Student: The target is the HupH hydrogenase expression protein C-terminal domain-containing protein from Sulfuriferula.

Target sequence: MSTLDQISVKIINPLSTQATQADGLSGNADAILHEIVALLEAYTSTGEMGAIDLRSLPLTPADYELLRDTLSEGEVHAHINAIGNSDIHETCYPGVWWLTYYNADGDTVAELLEITSVPQILKAPEEDMREGLARLRDRLTQLE

Starting minibinder: HDDYDDKYELYIYPKLDKNGKLFYSGKLEARKNGKIRYFFFTIYDKTLEEAIEKGKKIGKAYIENWDNPQKFIYLYLLLQ

Tutor: Every structure and binding effect we discuss is computed, not measured.

Student: The first mutant has binder swaps F40->L and D67->A. What happens?

Tutor: F40, in strand 3, rests against target E35, L39 and I52, while loop residue D67 grazes target Q120. Computed binding holds steady, so the start remains the working design. Leucine loses target L39 but keeps the backbone hydrogen bonds to target A51 and D53, suggesting the ring is dispensable.

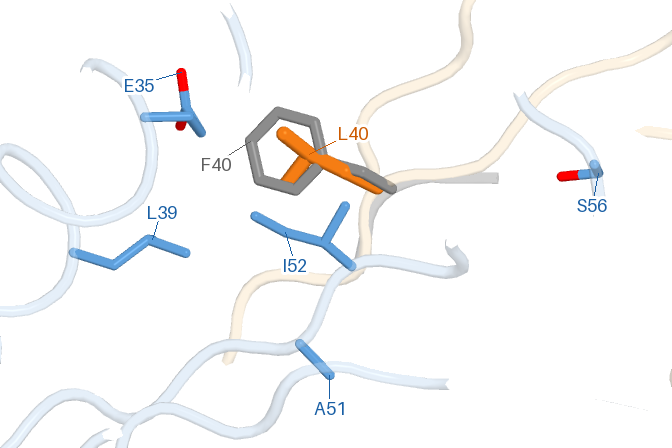
F40->L, with the old side chain gray, the new one orange, and target E35, L39 and I52 blue. Only one of the repeated predictions is pictured each time, with dashes for its possible hydrogen bonds; the text counts only contacts that most of the models share.

Student: What about I12->E with F40->V?

Tutor: Binder I12, in strand 1, touches target I11 and pairs with the backbone of target K10 and I12. This mutant is expected to be a weaker binder and is dropped. It has no reliable placement, so a penalty for putting charge beside a hydrophobic residue is only a guess.

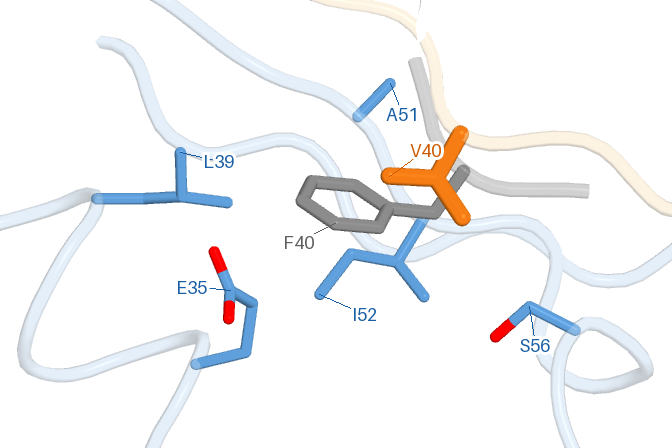
F40->V laid onto the earlier design's pose, near target E35, L39 and I52.

Student: And K15->L with W66->F?

Tutor: K15 in strand 1 brushes target S16 and L57, and loop residue W66 brushes target Q120. Computed binding goes down, and neither swap stays. The binder's position becomes uncertain, which those faint contacts don't explain.

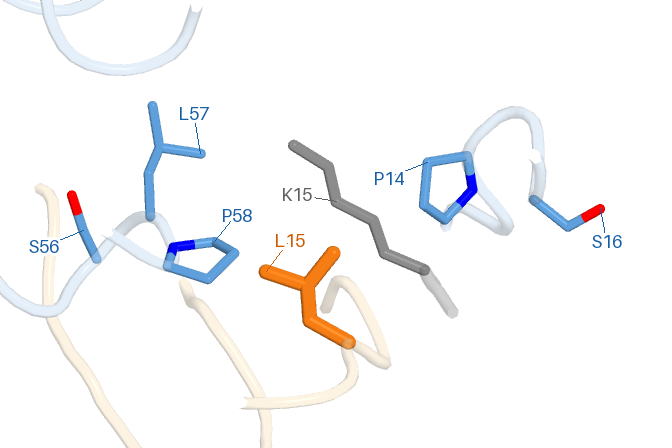
K15->L near target S16, L57 and P58.

Student: How does the binder fare with I52->F alone?

Tutor: That helix 1 isoleucine sits against target V9 and I11. The swap is a predicted loss, so isoleucine stays. No trustworthy complex emerges; perhaps the ring is too bulky to fit against the target strand.

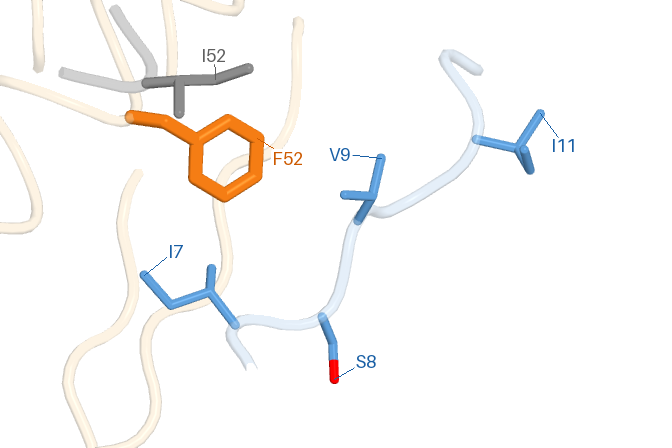
Binder I52->F near target V9 and I11.

Student: What do Y38->L and L48->N do?

Tutor: Y38, in strand 3, touches target L39 and hydrogen-bonds to target E48, while L48 in helix 1 meets target I11. The mutant is less likely to bind, by the model, and is set aside. Its placement is unresolved, but losing either tyrosine's hydroxyl or the helix's hydrophobic contact could matter.

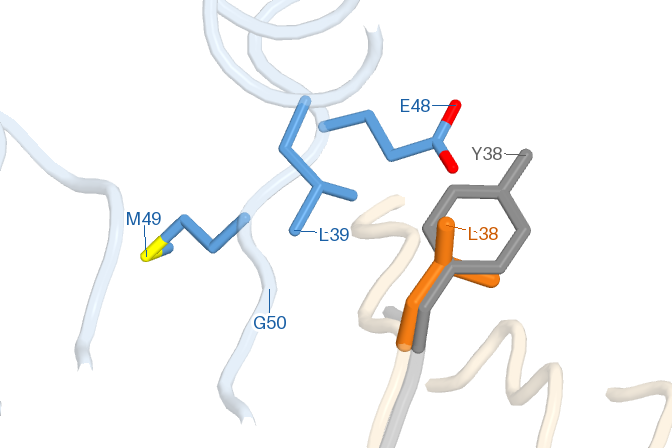
Y38->L near target L39 and E48.

Student: And Y13->L with Q80->I?

Tutor: Y13, in strand 1, leans on target I12; the binder's terminal Q80 has no lasting contact. Predicted binding is about the same, leaving the working design unchanged. Leucine still meets target I12, apparently standing in for the ring, and binder I80 only skims target D53.

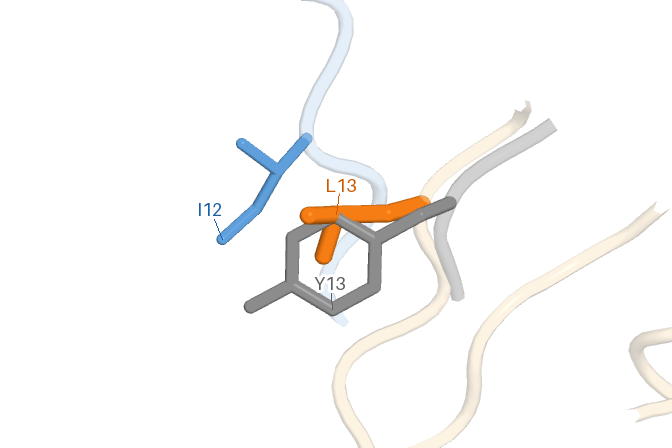
Y13->L beside target I12.

Student: What comes of F40->I with Y44->N?

Tutor: F40 lies against target E35, L39 and I52, and loop residue Y44 grazes target R55. This is a predicted gain and becomes the working design. Binder I40 keeps target E35 and I52, binder N44 makes no steady contact, and binder K27 forms a salt bridge with target E35. That bridge also appears in the neutral F40->L mutant, so the contacts don't settle which swap helps.

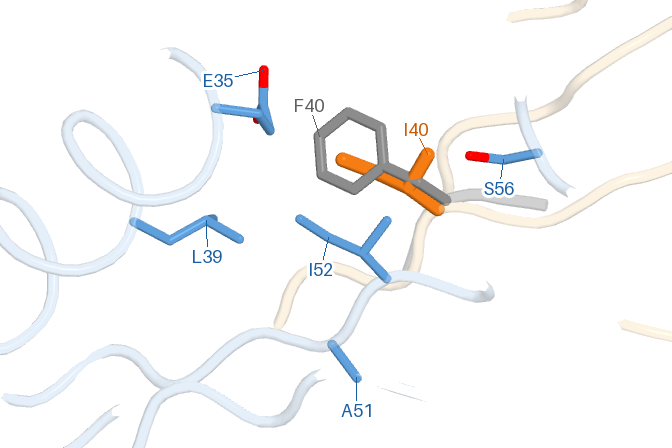
F40->I near target E35, L39 and I52.

Student: From there, what about K15->E and I40->V?

Tutor: K15 now rests on target L57, and I40 on target E35 and I52. Computed binding goes down, so both swaps are discarded. Glutamate merely brushes target L15 and S16, and valine keeps the backbone bonds but loses target E35. Either lost contact could contribute.

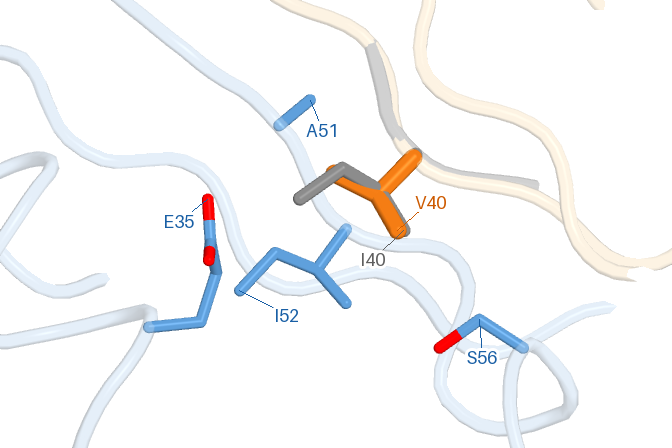
I40->V near target E35 and I52.

Student: What does K60->E do?

Tutor: K60, in helix 1, lies against target T3 and L4. Computed binding hardly moves, and lysine stays. Glutamate touches the same residues, suggesting the sign of the charge matters little here.

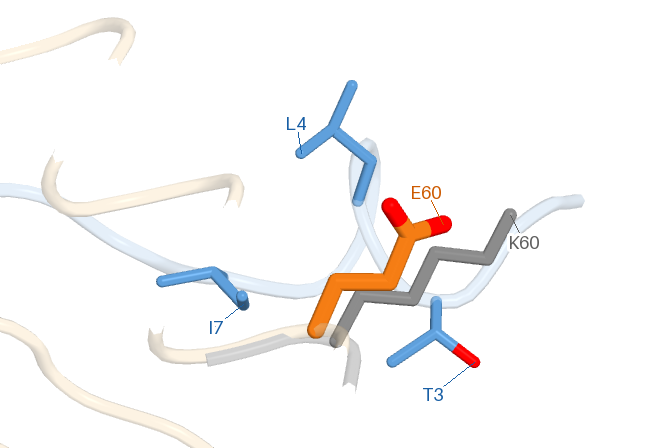
K60->E near target T3 and L4.

Student: And T42->S with Q70->R?

Tutor: T42 in strand 3 touches target R55, and Q70 in helix 2 touches target I121. The mutant is expected to be a stronger binder and becomes the working design. Both contacts persist, and arginine adds a hydrogen bond to the backbone of target I121. That may anchor the helix, though the swaps aren't separated and other contacts shift too: binder L77 gains target Y101, while binder I73 loses target L112.

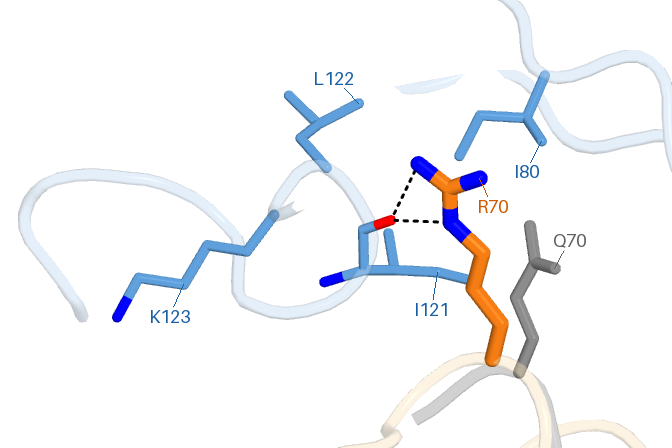
Q70->R near target I121, L122 and K123.

Student: What about Y13->T with S42->T?

Tutor: Y13 covers target I12, and S42 meets target R55. The predicted loss is large, and neither is kept. Binder T13 still touches target I12, while binder T42 shifts to target S56 and hydrogen-bonds to its backbone. Earlier working designs carry T42, so I suspect the small threonine at 13 covers its partner less well than tyrosine or leucine, but that isn't isolated.

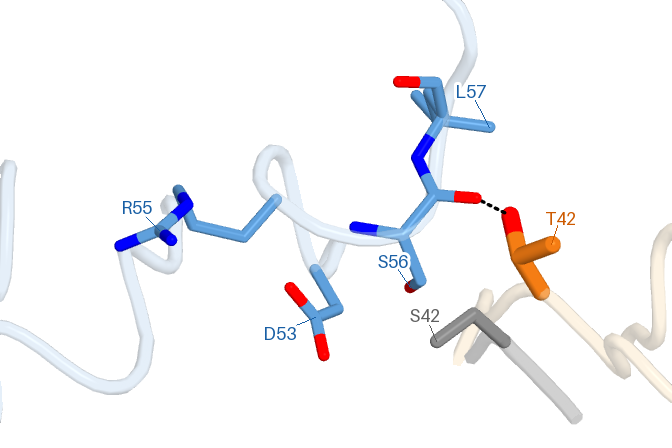
S42->T near target R55 and S56.

Student: How about L10->Q with R37->W?

Tutor: L10, in strand 1, nestles against target I7 and V9 and pairs with the backbone of target S8 and K10. R37, in strand 3, touches target M49. Computed binding goes down sharply, and the mutant is dropped. Tryptophan retains that contact, but glutamine only grazes target I7, and binder positions 8 and 10 lose their backbone pairing. A polar side chain here probably loosens the strand.

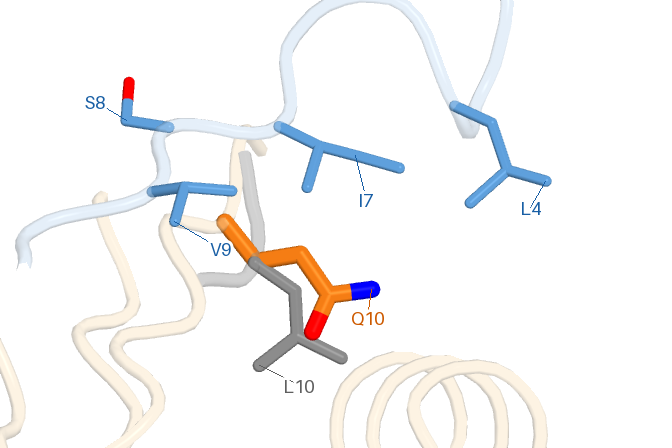
L10->Q near target I7, S8 and V9.

Student: And L10->K with K56->V?

Tutor: Like L10, K56 in helix 1 contacts target V9. This mutant is far less likely to bind, by the model, so the working design stands. The new lysine keeps its backbone bond to target K10 but loses leucine's hydrophobic contacts, and valine meets target I7 instead of V9. Pairing with target S8 disappears again. Both mutants hint that position 10 needs a hydrophobic residue, though each includes another swap.

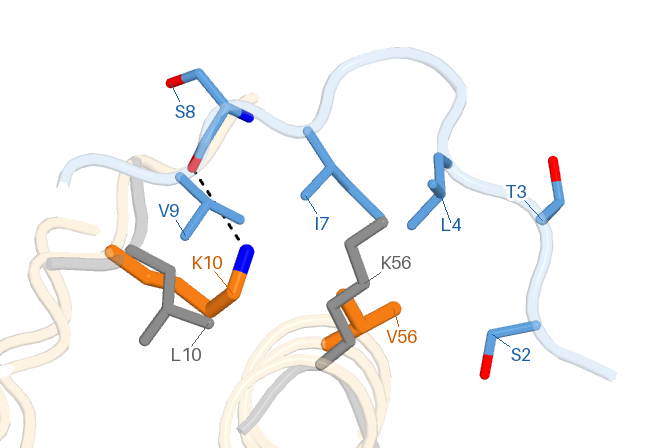
L10->K and K56->V near target I7, S8 and V9.

Student: What happens with K18->W and I73->M?

Tutor: Loop residue K18 just reaches target P58, and I73 in helix 2 rests on target Y101. There is no clear predicted change, so neither is adopted. Tryptophan spreads across target Q18, A19, S26, P58 and T60, and methionine adds target L112. Binder K15 loses a hydrogen bond to target S56, but why the added contact brings nothing is unclear.

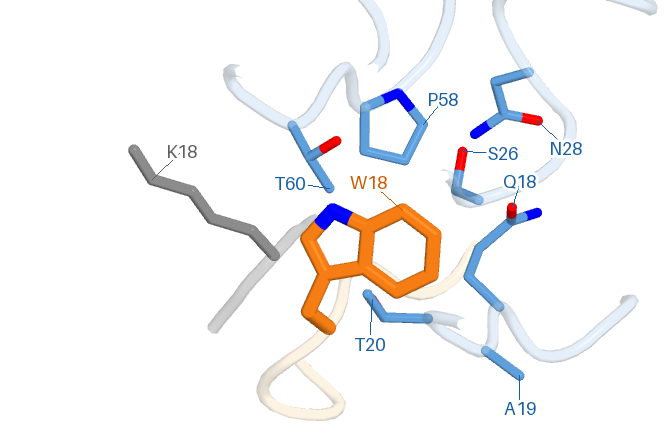
K18->W near target Q18, A19, S26, P58 and T60.

Student: And K56->L alone?

Tutor: K56 lies against target V9. Computed binding stays about level, and lysine remains. Leucine reaches target L4 and I7 as well as V9, so this hydrophobic patch seems to accept it without rewarding it.

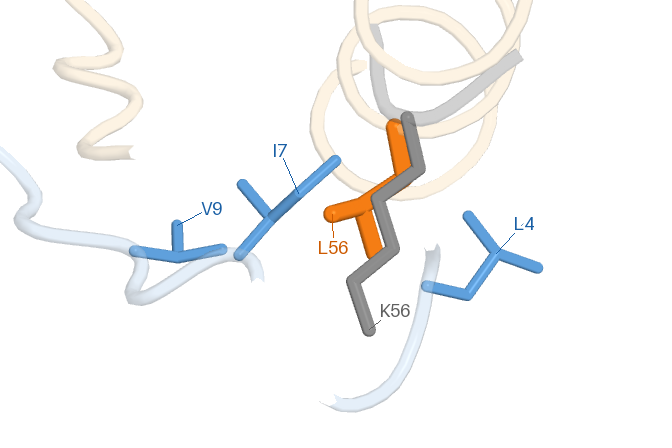
K56->L near target L4, I7 and V9.

Student: What does I40->R do?

Tutor: I40 touches target E35 and I52, with backbone bonds to target A51 and D53. Computed binding goes up, making this the working design. Arginine keeps the backbone bonds and target I52, reaches target S56, and forms a salt bridge with target E35. Its long stem probably supplies packing while its positive tip complements the acid.

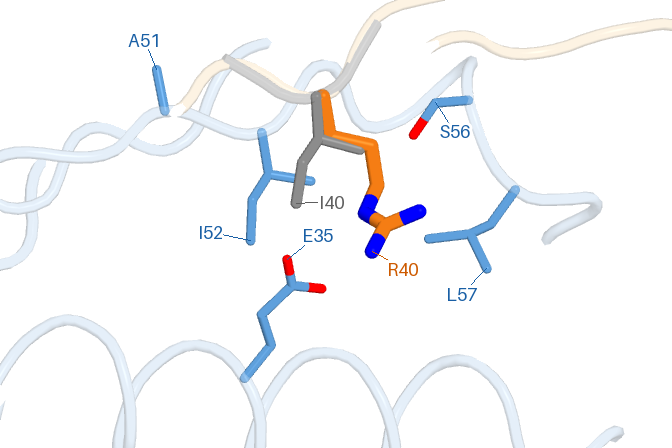
I40->R near target E35, I52 and S56.

Student: And R40->F with R70->S?

Tutor: R40 pairs with target E35, and R70 bonds to the backbone of target I121. The result is a predicted loss, so both arginines stay. Phenylalanine regains target L39 but gives up the salt bridge, and serine scarcely reaches target I121. Either missing polar interaction could be responsible.

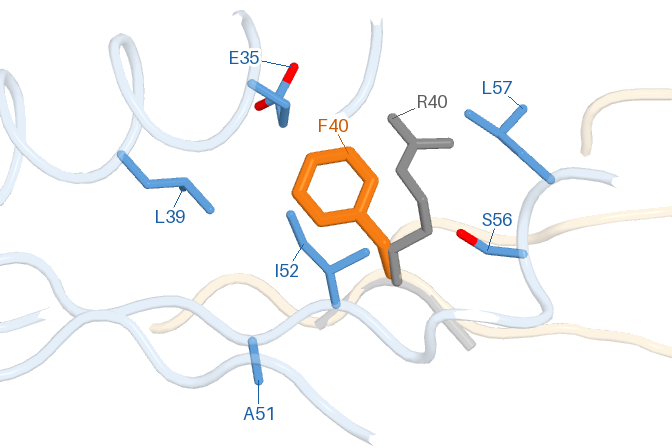
R40->F near target E35, L39 and I52.

Student: Which design is best overall?

Tutor: The one carrying F40->R, T42->S, Y44->N and Q70->R. It is expected to be a much stronger binder than the start, and its interface is confidently predicted.

Final sequence: HDDYDDKYELYIYPKLDKNGKLFYSGKLEARKNGKIRYFRFSINDKTLEEAIEKGKKIGKAYIENWDNPRKFIYLYLLLQ

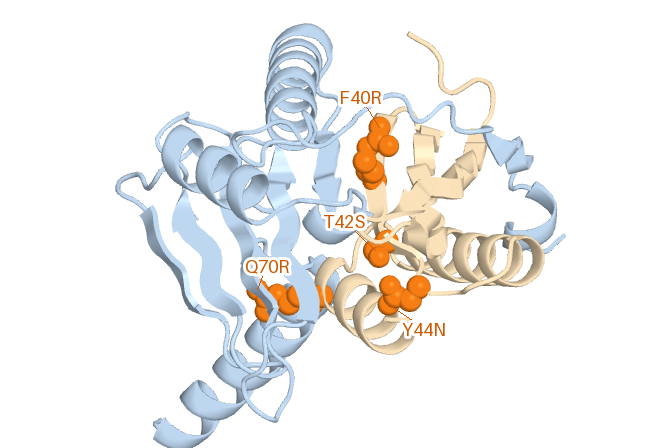
The final complex, with the target pale blue, the binder pale orange, and side chains that differ from the start as orange spheres.

Student: So what does this target want from a binder?

Tutor: The predictions favor backbone pairing along two strands: binder positions 8, 10 and 12 with target S8, K10 and I12, and binder 38 and 40 with target M49, A51 and D53. They favor aliphatic side chains at binder 10, 12, 48 and 52, facing target I7, V9 and I11, with tyrosine retained at 38 and tyrosine or leucine at 13.

The clearest predicted gain is arginine at binder 40, opposite target E35. Arginine at 70, reaching the backbone of target I121, is favored together with serine at 42.

They argue against phenylalanine at binder 52 and, from paired swaps only, against polar residues at 10, 12, 13 or 48 and valine at 40. Extra hydrophobic contact at binder 18, 56 or 73 brings no clear predicted benefit.